Designing a minibinder against a polymerase nucleotidyl transferase domain

A phenylalanine sits on a helix at this site, with a leucine one turn along, charged side chains around them and loops nearby. The target is a polymerase nucleotidyl transferase domain-containing protein from the Bacteroidota/Chlorobiota group, and the binder is a helical protein of 73 residues. None of these binders has been made or assayed, so every structure and outcome is a prediction.

Target sequence: MNSKEKHIIALIKSKIQGKNPEADIILFGSHARGNANNDSDWDILILLKSSDVSRKLEQEYRHELFDVELETGEPISTFVFSKTDWETNHSVTPLYYNISREGIRI

Starting binder: MSEENRRKARILGKILEKAYEKLRKNGMPEKETAKLIAKMGKMLMRKISRAPVEELMDLIEGHTERRVAELKQ

Computed backbone of the complex, before any changes:
């Protein structure tokens, strides 16, 4: 991982951990695979210990990461679930499969 | 650009115009406001095919509200 990528990851981690130190943050997609291009999003999964993730809470995390997008010029796709919901209701989805294979905890 | 993305772009343009006016009304200098709006617009165009327009509108509005709150402090 180059220094620019390390910087972006550090900014993402700082914003999310500043809001919720217990959140799991997982990088997936082309940046995790090492084949990103100039049009690639940073794909970020956020897993919360809360049993309930409202739309309002999800948008709060998107707002935090929008600051990173504006600072770096790099687009971020943000996905927010409770850990329980992720494991019980999403485990049969292509997204879950892809993350299980390529996800990087940051 | 697809017709759907052109529709989204028109909607986002109106929201960015409203954001510009609100920031200016609350004291943000003209050059700073123009730079922020351009930066948001550029980022939103990169996201336009990958997110619902409502999500992109909410990003503009949320960021604008945070900046207005900072200006009032």
């Amino acid at each position: 991982m180059n220094s620019k990528e390390k910087h972006i990851i550090a900014l993402i981690k700082s914003k999310i951990q500043g809001k919720n130190p217990e959140a799991d943050i997982i990088l997936f997609g082309s940046h995790a695979r090492g084949n990103a291009n100039n049009d690639s999003d940073w794909d970020i999964l956020i897993l919360l210990k809360s049993s309930d993730v409202s739309r309002k809470l999800e948008q709060e995390y998107r707002h935090e990461l929008f600051d990173v997008e504006l600072e770096t010029g790099e687009p971020i796709s943000t996905f927010v679930f409770s850990k329980t919901d992720w494991e019980t209701n999403h485990s049969v989805t292509p997204l879950y499969y892809n993350i299980s294979r390529e996800g990087i905890r940051i | 650009m697809s017709e759907e993305n052109r529709r989204k772009a028109r909607i986002l343009g109106k929201i960015l115009e409203k954001a510009y006016e609100k920031l200016r009304k609350n004291g943000m200098p003209e050059k700073e406001t123009a730079k922020l709006i351009a930066k948001m617009g550029k980022m939103l165009m990169r996201k336009i095919s990958r997110a619902p327009v409502e999500e992109l509108m909410d990003l503009i509005e949320g960021h604008t509200e945070r900046r207005v709150a900072e200006l009032k402090q």

The binder meets the target with its second and third helices. Binder M40, L44, L59 and H63 gather around that phenylalanine, target F66, while binder R46, K47 and R50 reach toward the target's loops and an adjoining strand. Each step makes one edit to the best design so far.

The first step, H63K in the binder's third helix, is predicted to improve binding. The histidine lies against target F66 and L70 and hydrogen bonds to target D67. Lysine still covers both hydrophobic residues and turns the hydrogen bond into a salt bridge, while binder K39 gains a hydrogen bond to the L70 backbone. A long aliphatic stem with a positive tip seems well suited to a greasy patch bordered by an acid. K63 is carried forward.

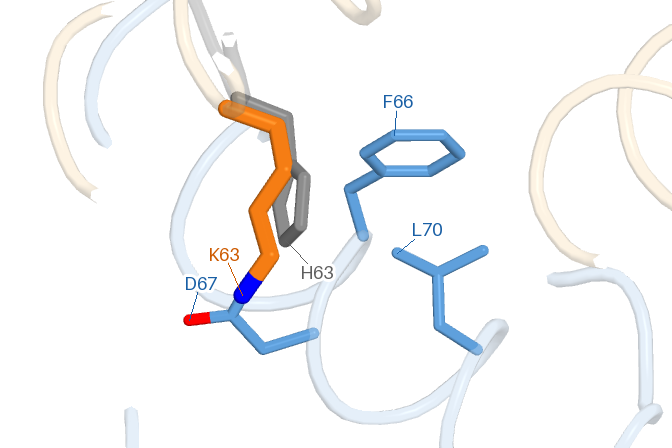
Binder H63K with target F66, D67 and L70, showing the old side chain in gray, the new one in orange and the target's residues in blue. Here and below, any dashes link polar atoms that lie close in one sampled model; the description keeps to bonds found in a majority of the models.

E55L, earlier in the same helix, leaves predicted binding about the same. Leucine gives up the glutamate's salt bridge to target R62 but still rests against that arginine. The charge pair apparently adds little that nonpolar contact cannot supply. The design keeps E55.

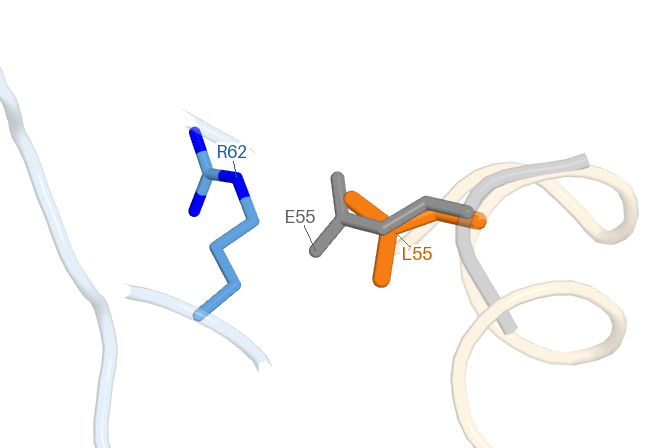
Binder E55L beside target R62.

One turn along, D58Y is predicted to impair binding. The aspartate hydrogen bonds to target H63. Tyrosine leans on target Q59 and H63, and the hydrogen bond now involves backbone. The added surface may be a poor trade for a well-placed carboxylate, and D58 stays.

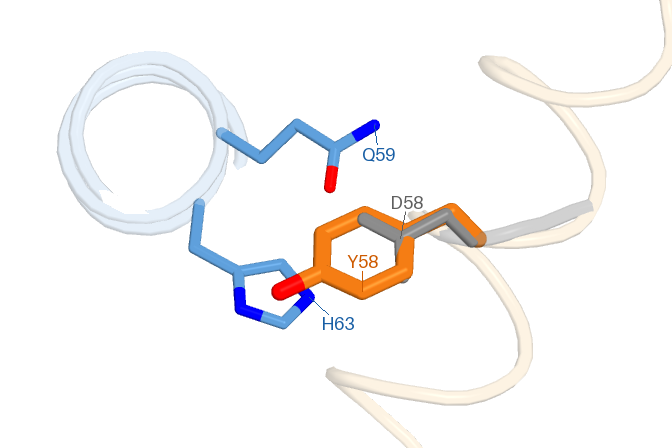
Binder D58Y with target Q59 and H63.

In the second helix, K39L is also predicted to impair binding. Lysine runs alongside target L70 and hydrogen bonds to its backbone, whereas leucine only grazes it. Several neighboring contacts loosen too. Even beside a hydrophobic residue, reach and a polar tip seem to count for more here than greasiness.

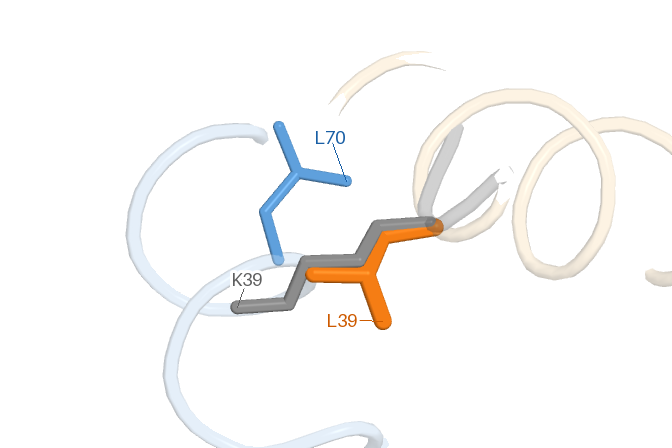
Binder K39L next to target L70.

With R46S, further along that helix, the prediction is impaired binding. Arginine lies over target P75 and hydrogen bonds to the backbone of target N38 and G73. Serine is too short for those bonds and scarcely reaches the proline, so it probably leaves this loop surface uncovered.

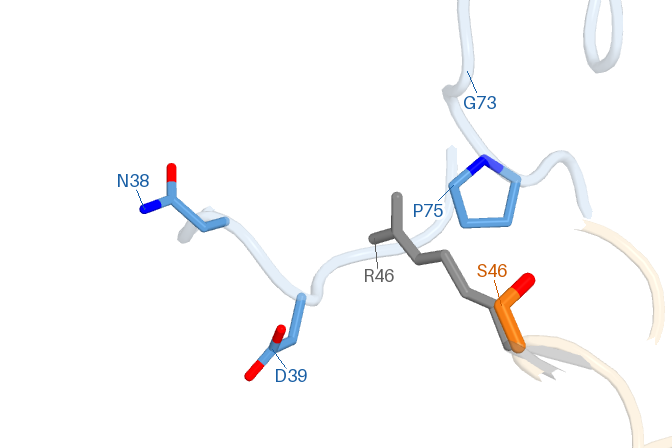
Binder R46S with target N38, D39, G73 and P75.

M40W, in the second helix, is predicted to impair binding severely. Methionine fits against both target F66 and L70, but tryptophan keeps only L70. Binder L44 also slips off F66, and binder K63 off L70. The likely trouble is a rigid ring crowding a space that a flexible chain fills comfortably.

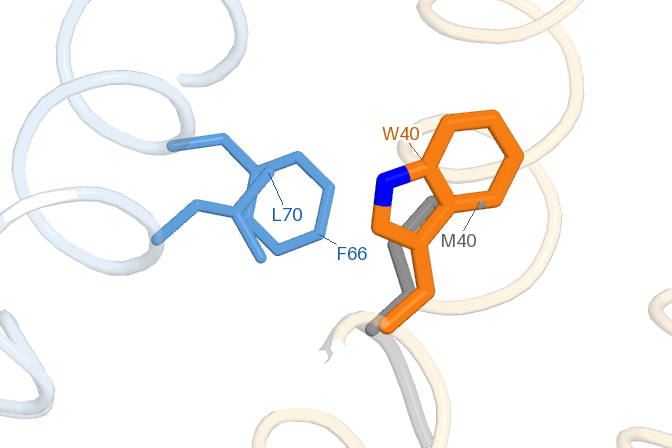
Binder M40W against target F66 and L70.

The charge reversal K47E, also in the second helix, is expected to impair binding sharply. Lysine forms a salt bridge with target E69 and a hydrogen bond to the backbone of target I76. The variant cannot be placed reliably on the target, so there are no new contacts to read. Glutamate would plausibly repel E69, and it cannot donate a hydrogen bond to a backbone carbonyl.

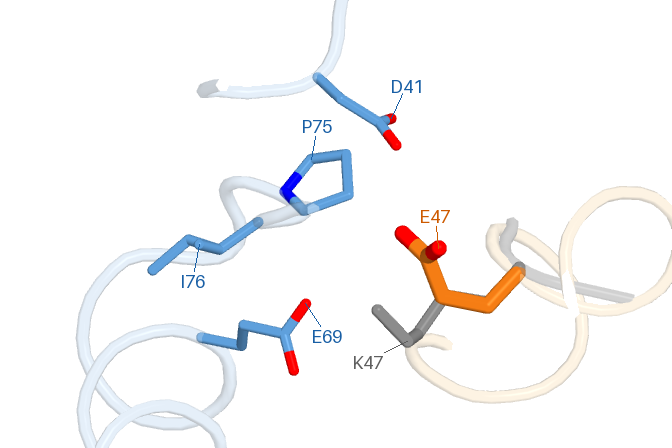
Binder K47E laid onto the earlier design's pose, with target D41, E69, P75 and I76.

L44R, a turn back, is predicted to impair binding greatly. Leucine touches target F66, while arginine finds no lasting partner on the target. A charge is probably hard to accommodate among the nonpolar side chains here.

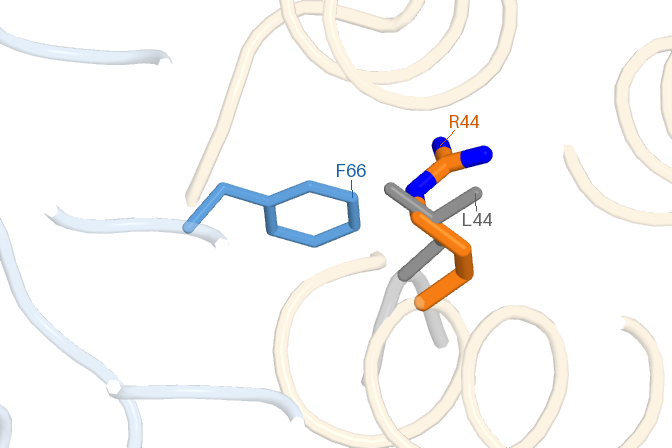
Binder L44R near target F66.

For L59W, in the third helix, the prediction is again severely impaired binding. Leucine nestles against target R62 and F66. Tryptophan reaches target H63, F66 and L70 and hydrogen bonds to D67, but the whole binder shifts. Binder M40 loses F66, and binder M43 leaves target G73 and E74. The ring appears to win its own contacts at its neighbors' expense.

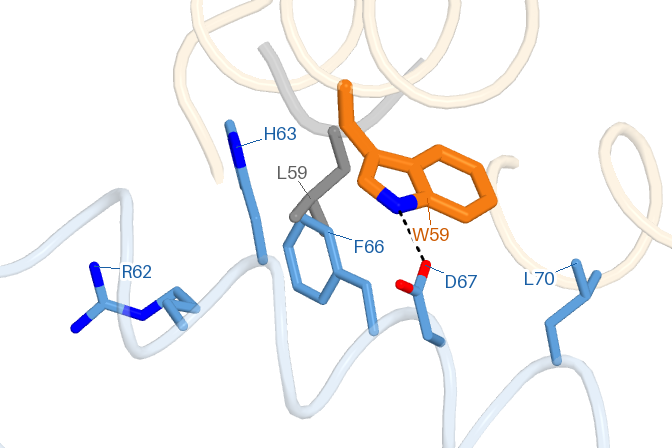
Binder L59W among target R62, H63, F66, D67 and L70.

Back in the second helix, L44N is predicted to impair binding, though less than arginine does. Asparagine is close to leucine in size, yet it only brushes target F66, and binder K39 loses its hold on target L70. Together the two variants suggest that this position needs to be nonpolar. L44 stays.

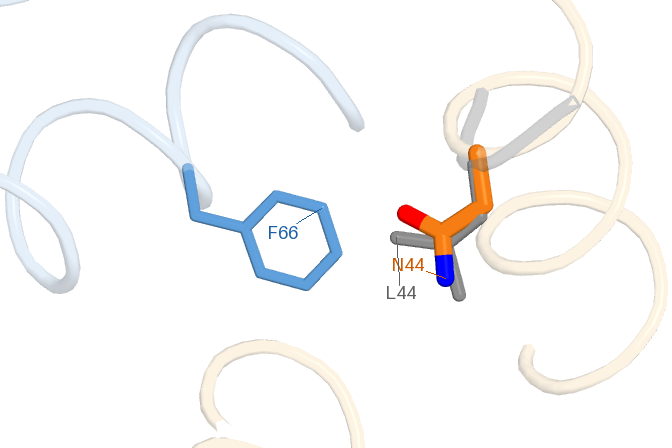
Binder L44N near target F66.

A51Y, in the loop between the second and third helices, is predicted to improve binding. Alanine makes no consistent contact, whereas tyrosine lies against target R62 and hydrogen bonds to it. An aromatic ring with a hydroxyl is a natural partner for arginine. The neighbors adjust as well. Binder R46 trades its earlier hydrogen bonds for one to the backbone of target D39 and a salt bridge with target D41, and binder R50 settles against target F79. Binder L44 loses touch with F66, which hints that its value lies partly in supporting the binder's own fold. Y51 joins K63 in the best design so far.

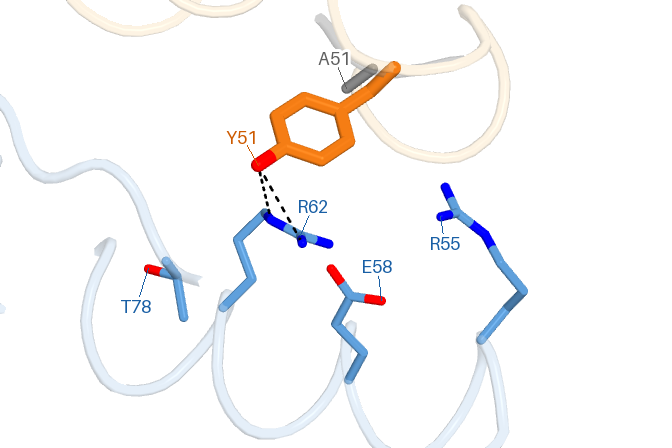
Binder A51Y, with the old binder laid onto the new pose, among target R55, E58, R62 and T78.

At the same loop position, Y51D is predicted to impair binding drastically. The tyrosine's contacts with target R62 give way to a complex too uncertain to interpret. Aspartate might seem a good match for arginine, but it is short, and target E58 is nearby. Since alanine is tolerated here, the added negative charge is a likelier culprit than the missing ring alone.

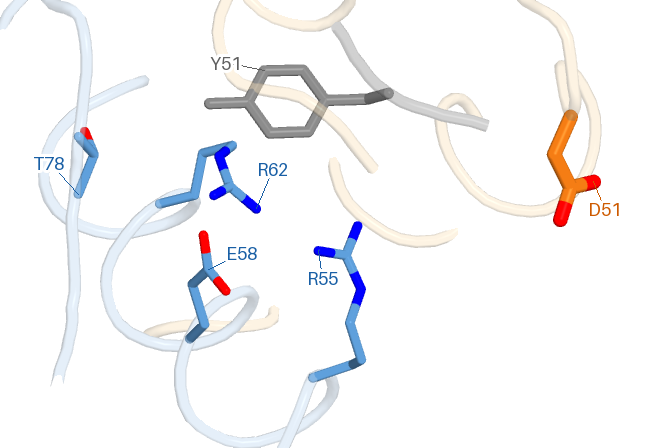
Binder Y51D laid onto the earlier design's pose, with target R55, E58, R62 and T78.

L36Q, in the second helix, is predicted to impair binding heavily. Both leucine and glutamine only skim target L70, so the direct contacts do not explain the result. Binder K39, M43 and R50 each lose some packing, and the leucine may help hold the binder's helices in place.

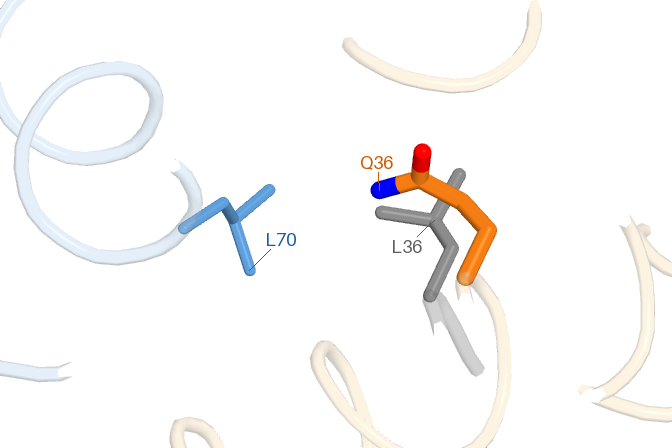
Binder L36Q beside target L70.

The conservative edit R66K, in the third helix, is predicted to impair binding. Either side chain forms a salt bridge with target D67, and the visible loss is that binder K63 comes away from target F66. Arginine's broader, longer-reaching head may hold this end of the helix in a better position, so R66 stays.

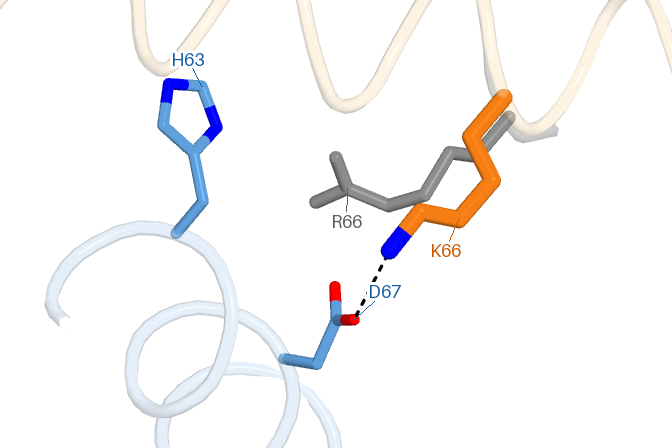
Binder R66K with target H63 and D67.

R46H, in the second helix, leaves predicted binding essentially unchanged. Histidine drops the hydrogen bond to target D39 and the salt bridge with D41 but still covers target P75. Set beside the serine result, from before Y51 was added, this suggests that covering the proline matters more than the polar contacts. The design retains R46.

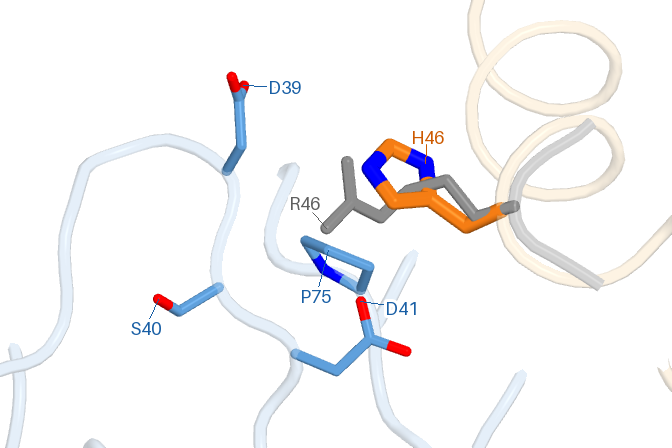
Binder R46H with target D39, S40, D41 and P75.

Next door, K47F is predicted to impair binding severely. Phenylalanine contacts target R62, E69 and P75 but forfeits the salt bridge with E69 and the hydrogen bond to the I76 backbone. Binder K39 also lets go of target L70. Like glutamate, it lacks lysine's positive, hydrogen-donating tip, and extra packing does not appear to compensate.

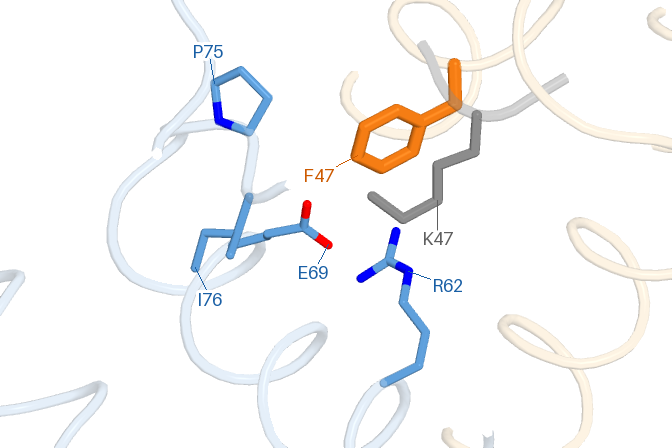
Binder K47F among target R62, E69, P75 and I76.

The best design overall carries H63K and A51Y. It is predicted to bind far better than the starting design, and its interface is modelled with confidence.

Final binder: MSEENRRKARILGKILEKAYEKLRKNGMPEKETAKLIAKMGKMLMRKISRYPVEELMDLIEGKTERRVAELKQ

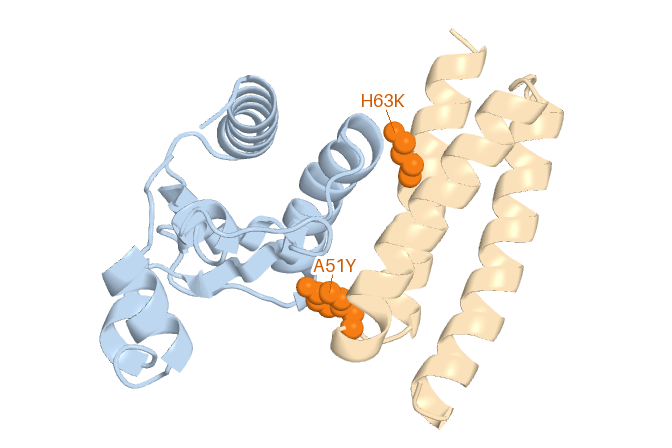
The whole final complex, with the target in pale blue, the binder in pale orange and the side chains that differ from the start as orange spheres.

The predictions favor covering target F66 and L70 with moderately sized hydrophobic side chains, methionine at binder position 40 and leucine at 59, backed by leucines at 36 and 44. Around that center they favor long, positive binder residues: K39 for the backbone of target L70, K47 for target E69 and the I76 backbone, and K63 and R66 for target D67. Tyrosine at binder position 51 suits target R62, and aspartate at 58 suits target H63. Binder position 46 seems to need enough bulk to cover target P75, while 55 accepts glutamate or leucine.

They disfavor tryptophan at binder positions 40 and 59, polar replacements at 36 and 44, acids at 47 and 51, and trading the polar tips at 39, 47 and 58 for more nonpolar surface.